# A minibinder against bacterial arylamine N-acetyltransferase

The target is a bacterial arylamine N-acetyltransferase, an enzyme that transfers acetyl groups to aromatic amines. The binding site spans several strands, a helical segment, nearby loops and the C-terminal tail.

Target sequence: MDTGAYLDRIGYAGPTAPTVETLAALQRAHLLAVPFENLDIHLGRPISQDEGALFAKIVGERRGGFCYELNGLFAALLRALGFGVTQVSARFPNPDATDGYGPEFDHQILLATVPGESDRWLADAAGGRTGSTRPLRLVPGEEQPDPHDGTPFRLAEDGSGGSWTLWRMTDGTWGELYRFSTIPRRSADFAAMCRHHQTSPDSPFPNGLVCSRLNPDGRVTLGQDRLIVTHRGVRTETPLADPGAVRAALQDHFGIALPADRPLRSPLAGPIAVSGSP

Starting binder, 63 residues: MKKRYVLVVRKGKYKYIYVFLTKKALKRYHFFLYFPFGILDPKDEFEEKELTEEELEEFLKRQ

Backbone model:
């Protein structure tokens, strides 16, 4: 991997020695530079987990991706810089599921280690609006504020230490973000769920667009029919009336120029989200 | 009879209509876009509808 080109892609010019400080700075730089997005699903471009293909897309084409792509490539960067990295499976809360959680492999996250140190750090370059911008130390019950906005996070260990939950404080109330096991996974273990999220009508990703990136003072998010900017806690929405407006917003806010000859459209036959009107 | 699952979102003067092939898709889309990305605002008004294809066609015409 050309780590220099990757570091340039995320605007990172700091130390590369495998330390907790380097890990935290890399994750933050990644979140500020590389959007979470599902655009290839709506362009009809298959999503690959191959490291070379991910590098060409994210670094070469200056695109983003969804969790399998972002954390797959971020894991490769961290390993190349000397970190220990384990890919693990996370499940989102689902009150309609028998055990309260969605399926395994629904989210890919990372456990990172610094050489010669025993602490494990939860790292996630695909965390979205609700994720921590810093890595979190894998210790139960410790409140770990995100220096980006002060948001407290906490990890809880379930029973024998093989299962963990991540909690986020919102307006005085702890809410669960996801549950994960520490079982080491390979990229191939995510392949079926990655394919499900590209093709199934049951998945949110074929049903609508998302492109979202952290800003220093908030976040910018593009959905199917609107642009949402959060700045110091203030939410502003701008409706996007047509596909031209969506393409302009991708260019203007994310630096993403899509091929003019490939429409953005759902891969699903039949119903499509209908834009709002006054 | 084939059903369609509709999420209607009202925010001020704007109305957004999302149509899904399955109820599971509607629930996952609503949760996922609200929870990880904040595309849906919890202060907005939400209505879920279960319509036949014919009912959906008529519903959309009236919007």
């Amino acid at each position: 991997m050309d780590t220099g080109a990757y570091l340039d892609r995320i605007g990172y010019a700091g130390p590369t020695a495998p330390t907790v400080e380097t890990l935290a700075a890399l994750q933050r730089a990644h979140l500020l530079a590389v959007p979470f997005e599902n655009l290839d699903i709506h362009l009809g471009r298959p999503i690959s987990q191959d490291e070379g293909a991910l590098f060409a897309k994210i670094v070469g084409e200056r695109r983003g991706g969804f969790c399998y792509e972002l954390n797959g490539l971020f894991a490769a960067l961290l390993r190349a810089l000397g970190f220990g990295v384990t890919q693990v499976s996370a499940r989102f809360p689902n009150p309609d599921a028998t055990d309260g959680y969605g399926p395994e492999f629904d989210h890919q996250i990372l456990l990172a280690t610094v050489p010669g140190e025993s602490d494990r750090w939860l790292a996630d370059a695909a965390g979205g609006r609700t994720g921590s911008t810093r890595p979190l130390r894998l210790v139960p019950g410790e409140e770990q504020p995100d220096p980006h906005d002060g948001t407290p996070f906490r990890l809880a260990e379930d029973g024998s230490g093989g299962s963990w939950t991540l909690w986020r404080m919102t307006d005085g109330t702890w809410g669960e973000l996801y549950r994960f096991s520490t079982i080491p996974r390979r990229s191939a273990d995510f392949a079926a769920m990655c394919r499900h999220h590209q093709t199934s009508p049951d998945s949110p990703f074929p049903n609508g667009l998302v492109c979202s990136r952290l800003n220093p003072d908030g976040r910018v998010t593009l959905g199917q029919d609107r642009l949402i900017v959060t700045h110091r806690g203030v939410r502003t929405e701008t409706p996007l009336a047509d596909p031209g407006a969506v393409r302009a917003a991708l260019q203007d806010h994310f630096g993403i120029a899509l091929p003019a000859d490939r429409p953005l459209r759902s891969p699903l036959a039949g119903p499509i989200a209908v834009s709002g009107s006054p | 009879m084939k059903k369609r699952y509709v999420l209607v979102v009202r925010k001020g003067k704007y109305k957004y209509i999302y149509v899904f092939l399955t109820k599971k898709a509607l629930k996952r889309y609503h949760f996922f876009l609200y929870f990880p990305f904040g595309i849906l605002d919890p202060k907005d008004e939400f209505e879920e509808k279960e319509l036949t294809e014919e009912e959906l066609e008529e519903f959309l015409k009236r919007q």

The binder meets this site mainly through its second strand, its first helix and the loop after that helix. All structures here are computer models, and every effect on binding comes from a calculation rather than an experiment. Each mutant is made from, and compared with, the best design so far, called the template. Edited positions always belong to the binder.

## The second strand and the loop after the helix

With Ile17 to Val, the mutant scores level with the template, which stays in place. Either residue forms a backbone hydrogen bond with the target's Val274. That bond does not involve the side chain, which probably explains why losing a methyl group matters so little.

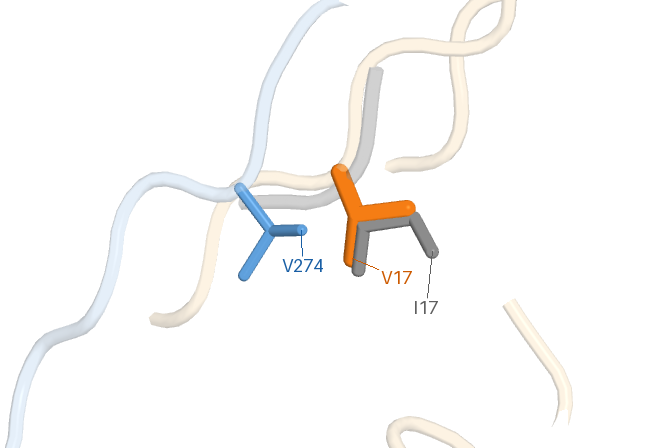
Ile17 to Val beside the target's Val274, with the old side chain gray, the new one orange and target residues blue. Throughout, dashed lines are the polar contacts of just the one model drawn; the text goes by what most predictions agree on, which may be fewer bonds.

Combining Phe20 to Asn, Ile39 to Tyr and Asp41 to Val gives a mutant that scores far below the template and is dropped. It cannot be placed reliably on the target, so only the old contacts are informative. Phe20 lies against the target's Asn207, Ile39 nestles among its Val210, Thr221 and Ile228, and Asp41 forms a salt bridge with its Arg235. Losing a ring, crowding a snug spot or removing a charge pair could each contribute.

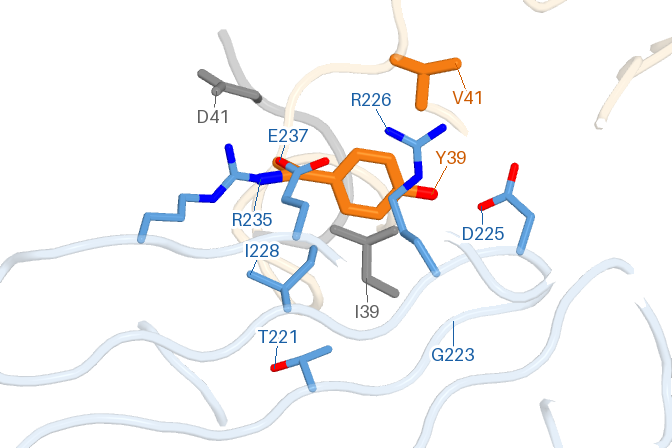
Ile39 to Tyr and Asp41 to Val, with target residues including Thr221, Ile228, Arg235 and Glu237.

## The first helix and the surface beneath it

Lys24 to Gln, Phe35 to Trp and Leu60 to Thr together leave predicted binding about the same, and none is kept. Gln24 touches the target's Asp202 as the lysine does. Trp35 preserves a backbone hydrogen bond to the target's Arg129 but lacks the phenylalanine's contact with Leu177. Position 60, in the second helix, has no consistent contact in either form.

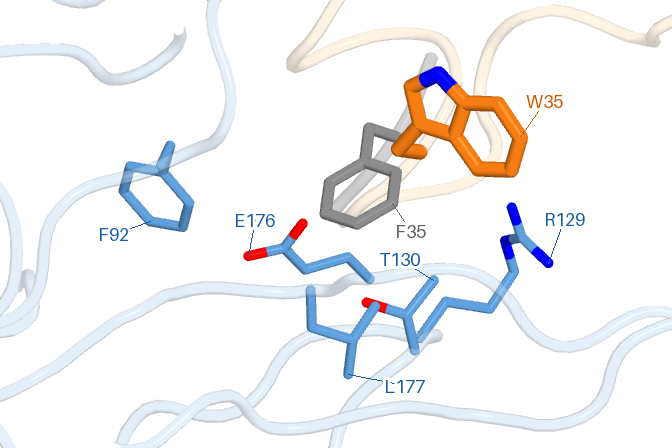
Phe35 to Trp, with the target's Phe92, Arg129 and Leu177.

The Pro36 to Tyr mutant is predicted to bind more tightly and becomes the template. Proline offers only a backbone hydrogen bond with the target's Arg129. Tyrosine keeps it, rests against the target's Phe92 and Gly128, and hydrogen-bonds to the backbone of Ala126 and Gly128. The binder's Phe31 and Phe32 also come to touch Phe92, although Phe32 leaves the target's Phe205 and the binder's Tyr34 loses its bond to Arg129. The gain plausibly comes from an aromatic ring covering surface that proline cannot reach.

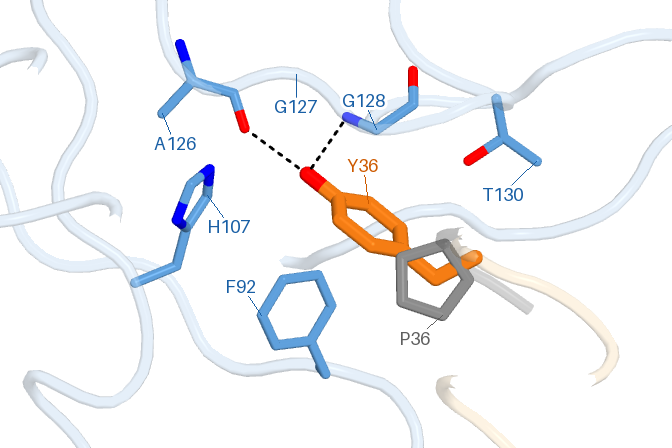
Pro36 to Tyr, with the target's Phe92, Ala126, Gly127 and Gly128.

A mutant carrying Ile17 to Val, Tyr29 to Phe and Leu33 to Trp scores far above the template, and all three edits are carried forward. Leu33 has no stable contact, whereas Trp33 spreads over the target's Pro204, Gly208, Leu209 and Val210. Phe29 keeps the tyrosine's contact with the target's Asn207 but gives up Pro204 and Gly208. Val17 now leans on the target's Val274 without the backbone bond. Since Val17 alone makes no clear difference, the broad new footprint of the indole ring is the likeliest cause, though this mutant does not isolate it.

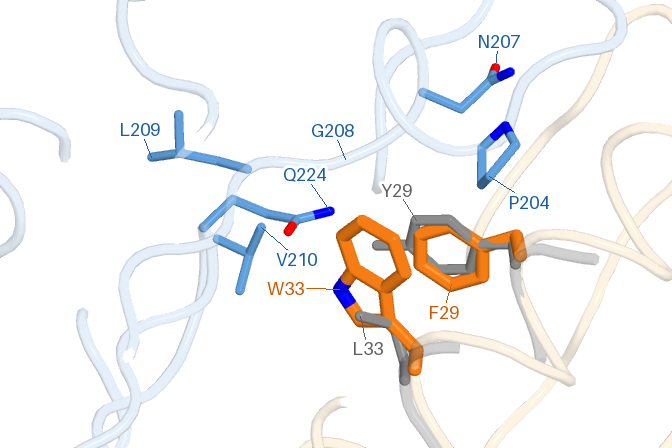
Tyr29 to Phe and Leu33 to Trp, with the target's Pro204, Asn207, Gly208, Leu209 and Val210.

## Along the sides of the helix

Changing Lys27 to Tyr has no clear effect on predicted binding, so the lysine stays. It only grazes the target's Asp96, while the tyrosine lies against that residue. A ring on an acidic loop residue probably buries little useful surface.

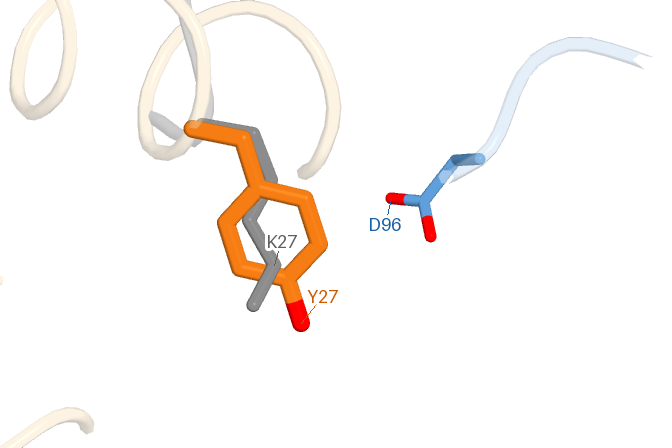
Lys27 to Tyr beside the target's Asp96.

Phe32 to Val scores about even with the template and is not adopted. Phenylalanine touches the target's Phe92 and Pro204, and valine reaches only Pro204. The binder's Phe31 also leaves Phe92, and its Tyr36 trades contacts with the target's Ala126 and Gly127 for Thr130 and Leu177. This rearrangement may offset the missing ring.

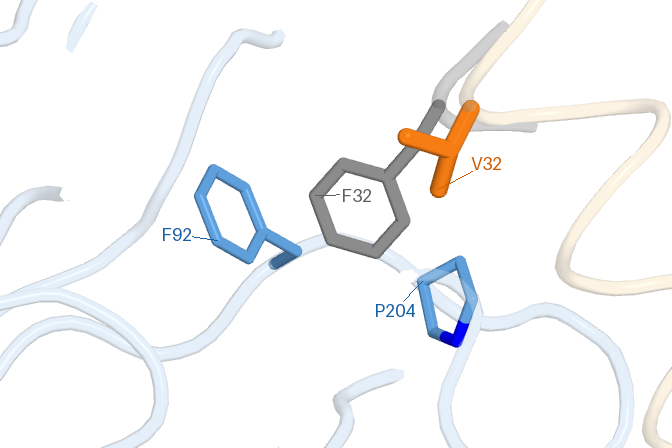
Phe32 to Val, with the target's Phe92 and Pro204.

Reverting Phe29 to Tyr also scores on a par with the template, which keeps Phe29. Both rings meet the target's Asn207, and the hydroxyl adds a hydrogen bond to its Gln224. Meanwhile, the binder's Arg28 loses its salt bridge and its Tyr36 loses contacts with the target's Gly128 and Arg129. With either ring acceptable here, Trp33 looks still more like the source of the earlier large gain.

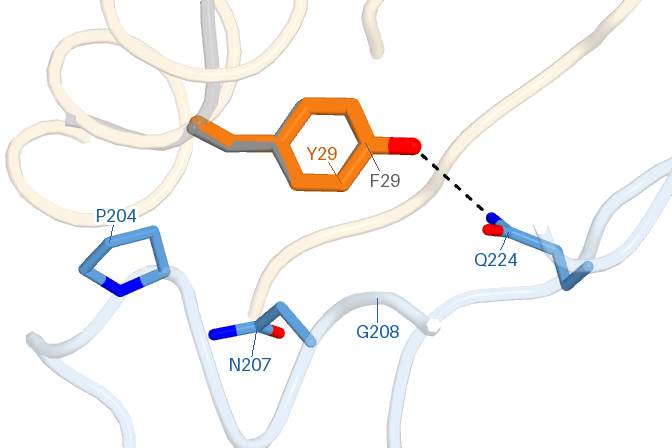
Phe29 to Tyr, with the target's Pro204, Asn207, Gly208 and Gln224.

For Arg28 to Gln, predicted binding is essentially unchanged, and the template stands. Glutamine still touches the target's Pro204 but cannot form the salt bridge with its Asp106. The binder's Tyr36 again slips from the target's Gly128 and Arg129. The charge pair seems dispensable, perhaps because water competes for both partners.

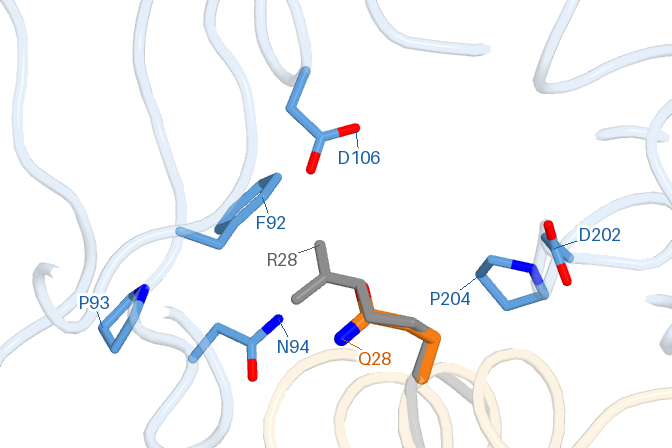
Arg28 to Gln, with target residues including Asp106, Asp202 and Pro204.

The Phe35 to His mutant scores much like the template and is set aside. Both residues hydrogen-bond to the target's Arg129 through the backbone, so a smaller, more polar ring can plausibly do the same job.

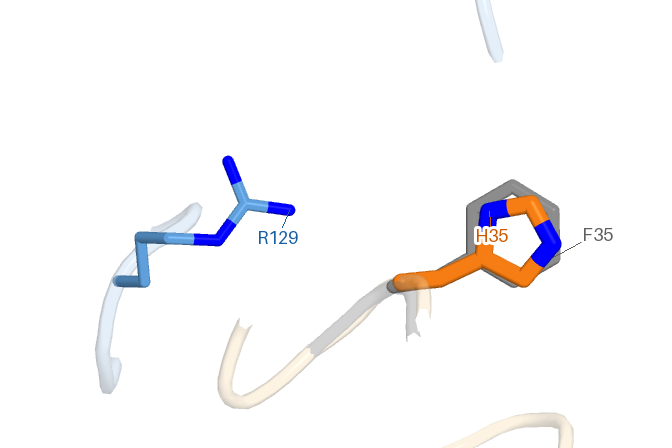
Phe35 to His beside the target's Arg129.

## The loop and its neighbors in the helix and strand

With Ile39 to Glu, the mutant is predicted to bind more weakly, and the isoleucine is retained. Ile39 fits against the target's Val210, Thr221, Arg226 and Ile228. Glutamate keeps Thr221, Ile228 and the backbone bond to Arg235, and gains a salt bridge with Arg226. However, it loses Val210 and sits near the target's negatively charged Asp225. The new charge pair apparently does not repay that repulsion and the cost of putting a carboxylate in a largely nonpolar spot.

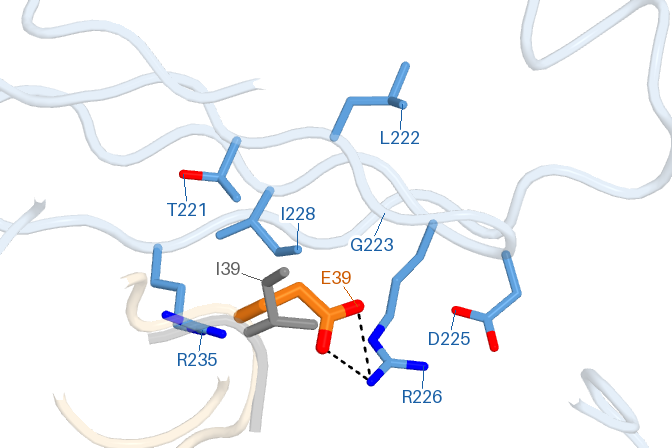
Ile39 to Glu, with target residues including Thr221, Asp225, Arg226, Ile228 and Arg235.

Ala25 to Lys, Tyr36 to Arg and Phe37 to Val, made together, score far below the template and are discarded. The model finds no dependable binding arrangement. In the template, Ala25 sits against the target's Asp202, Tyr36 covers its Phe92, Gly127 and Gly128, and Phe37 contacts its Phe36, Phe205 and Val210. Stripping two adjacent rings from this surface is a plausible cause, but the longer side chain at 25 may also contribute.

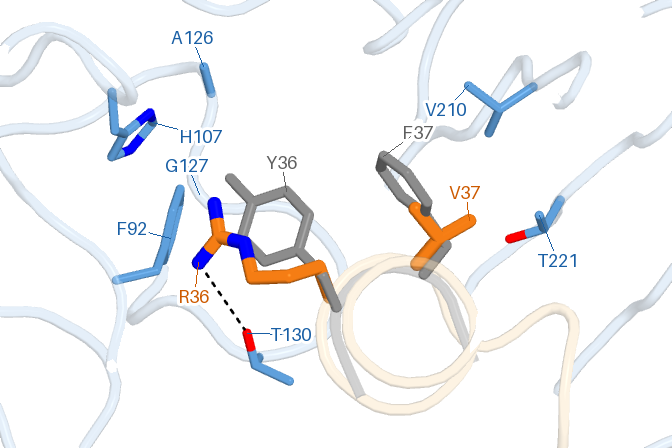
Tyr36 to Arg and Phe37 to Val, with target residues including Phe92, Ala126, Gly127 and Val210.

The mutant with Tyr18 to Glu, Ala25 to Lys and Phe35 to Leu is predicted to bind much more weakly, leaving the template as it is. Tyr18 hydrogen-bonds to the target's Asp225 and Arg226 and touches its Ala273, while Glu18 meets only Pro271. Lys25 gains a salt bridge with the target's Asp202, and Leu35 keeps the backbone bond to Arg129 while touching Thr130. Contacts along the binder's strands shift too. The loss of Tyr18 is the most visible damage, but Lys25 is shared with the previous mutant and remains a suspect.

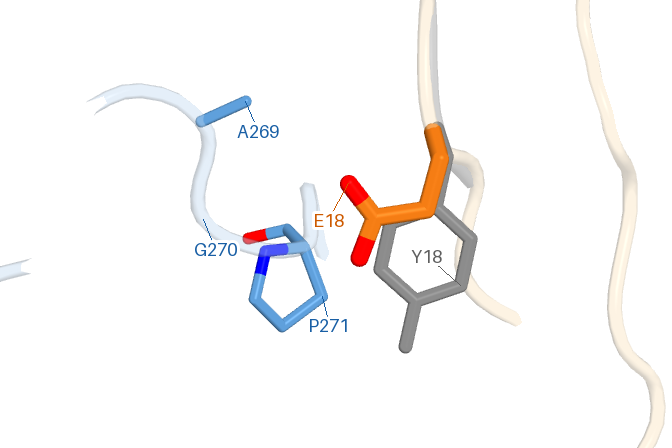
Tyr18 to Glu, with the old binder laid onto the new pose and the target's Ala269, Gly270 and Pro271 drawn.

## Both ends of the helix

Leu21 to Phe, Phe35 to Tyr and Tyr36 to His jointly score about the same as the template and are not carried forward. Phe21 keeps the target's Pro201 and reaches its Leu268, Ala269 and Gly270. Tyr35 holds the backbone bond to the target's Arg129. His36 stays on the target's Phe92 and hydrogen-bonds to Thr130, but loses the tyrosine's contacts from Ala126 to Arg129. A ring against Phe92 may be what counts most at 36, or the extra reach of Phe21 may mask a loss.

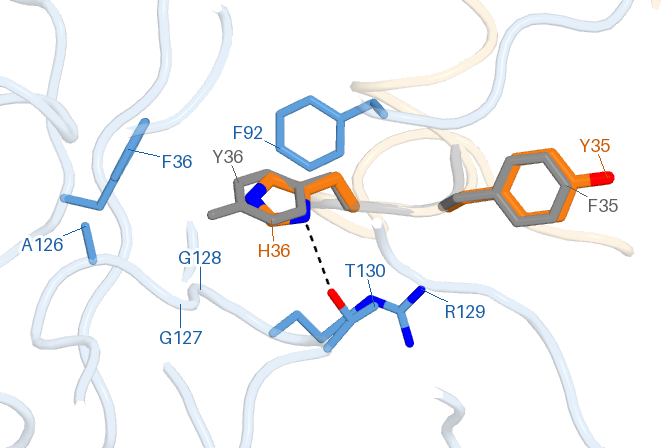
Tyr36 to His and Phe35 to Tyr, with target residues including Phe92, Gly128, Arg129 and Thr130.

Predicted binding holds steady with Lys24 to Asn, Phe31 to Trp and Phe35 to Lys, and the template is unchanged. Asn24 stays against the target's Asp202 and adds hydrogen bonds to it and to Asn94. Trp31 extends from the target's Phe92 to Pro93, and Lys35 keeps the backbone bond to Arg129. The contacts do not explain why these additions bring no net gain.

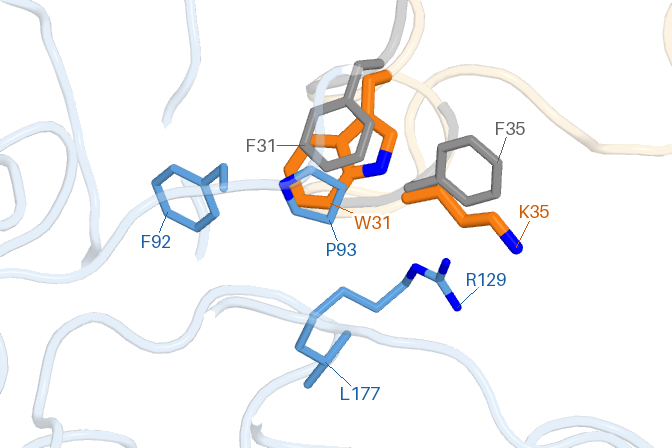
Phe31 to Trp and Phe35 to Lys, with the target's Phe92, Pro93 and Arg129.

## What the target wants

The best design carries Ile17 to Val, Tyr29 to Phe, Leu33 to Trp and Pro36 to Tyr. It scores far above the starting binder, and its interface is predicted with confidence.

Final sequence: MKKRYVLVVRKGKYKYVYVFLTKKALKRFHFFWYFYFGILDPKDEFEEKELTEEELEEFLKRQ

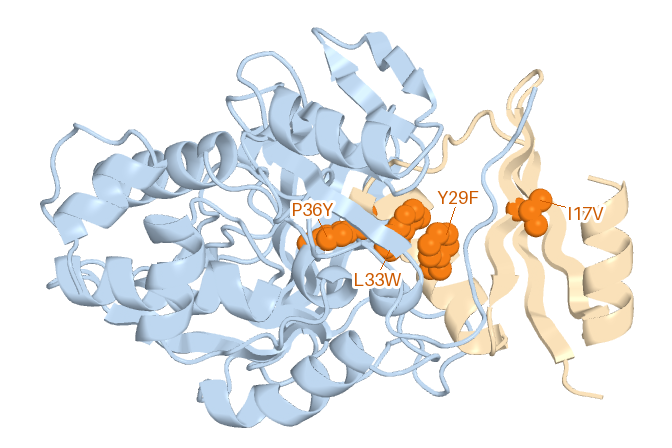
The whole final complex, with the target pale blue, the binder pale orange and side chains that differ from the start as orange spheres.

The predictions favor large rings on the binder's first helix: tryptophan at 33 over the target's Pro204 and Gly208 to Val210, and an aromatic residue, best supported as tyrosine, at 36 against its Phe92. They also favor a nonpolar side chain such as isoleucine at 39, beside the target's Val210, Thr221 and Ile228. The binder's Tyr18, Phe20, Ala25, Phe37 and Asp41 are sensible to keep, although each is changed only in combinations that score far lower, so their individual worth is uncertain.

Position 35 contributes mainly through its backbone and accepts varied side chains. Binder positions 17, 24, 27, 28, 29, 31 and 32 tolerate the substitutions tried, and extra contacts there bring no clear predicted gain. The models argue against an acid at 39, against removing the rings at 36 and 37 together, and against trading a close nonpolar fit for a salt bridge.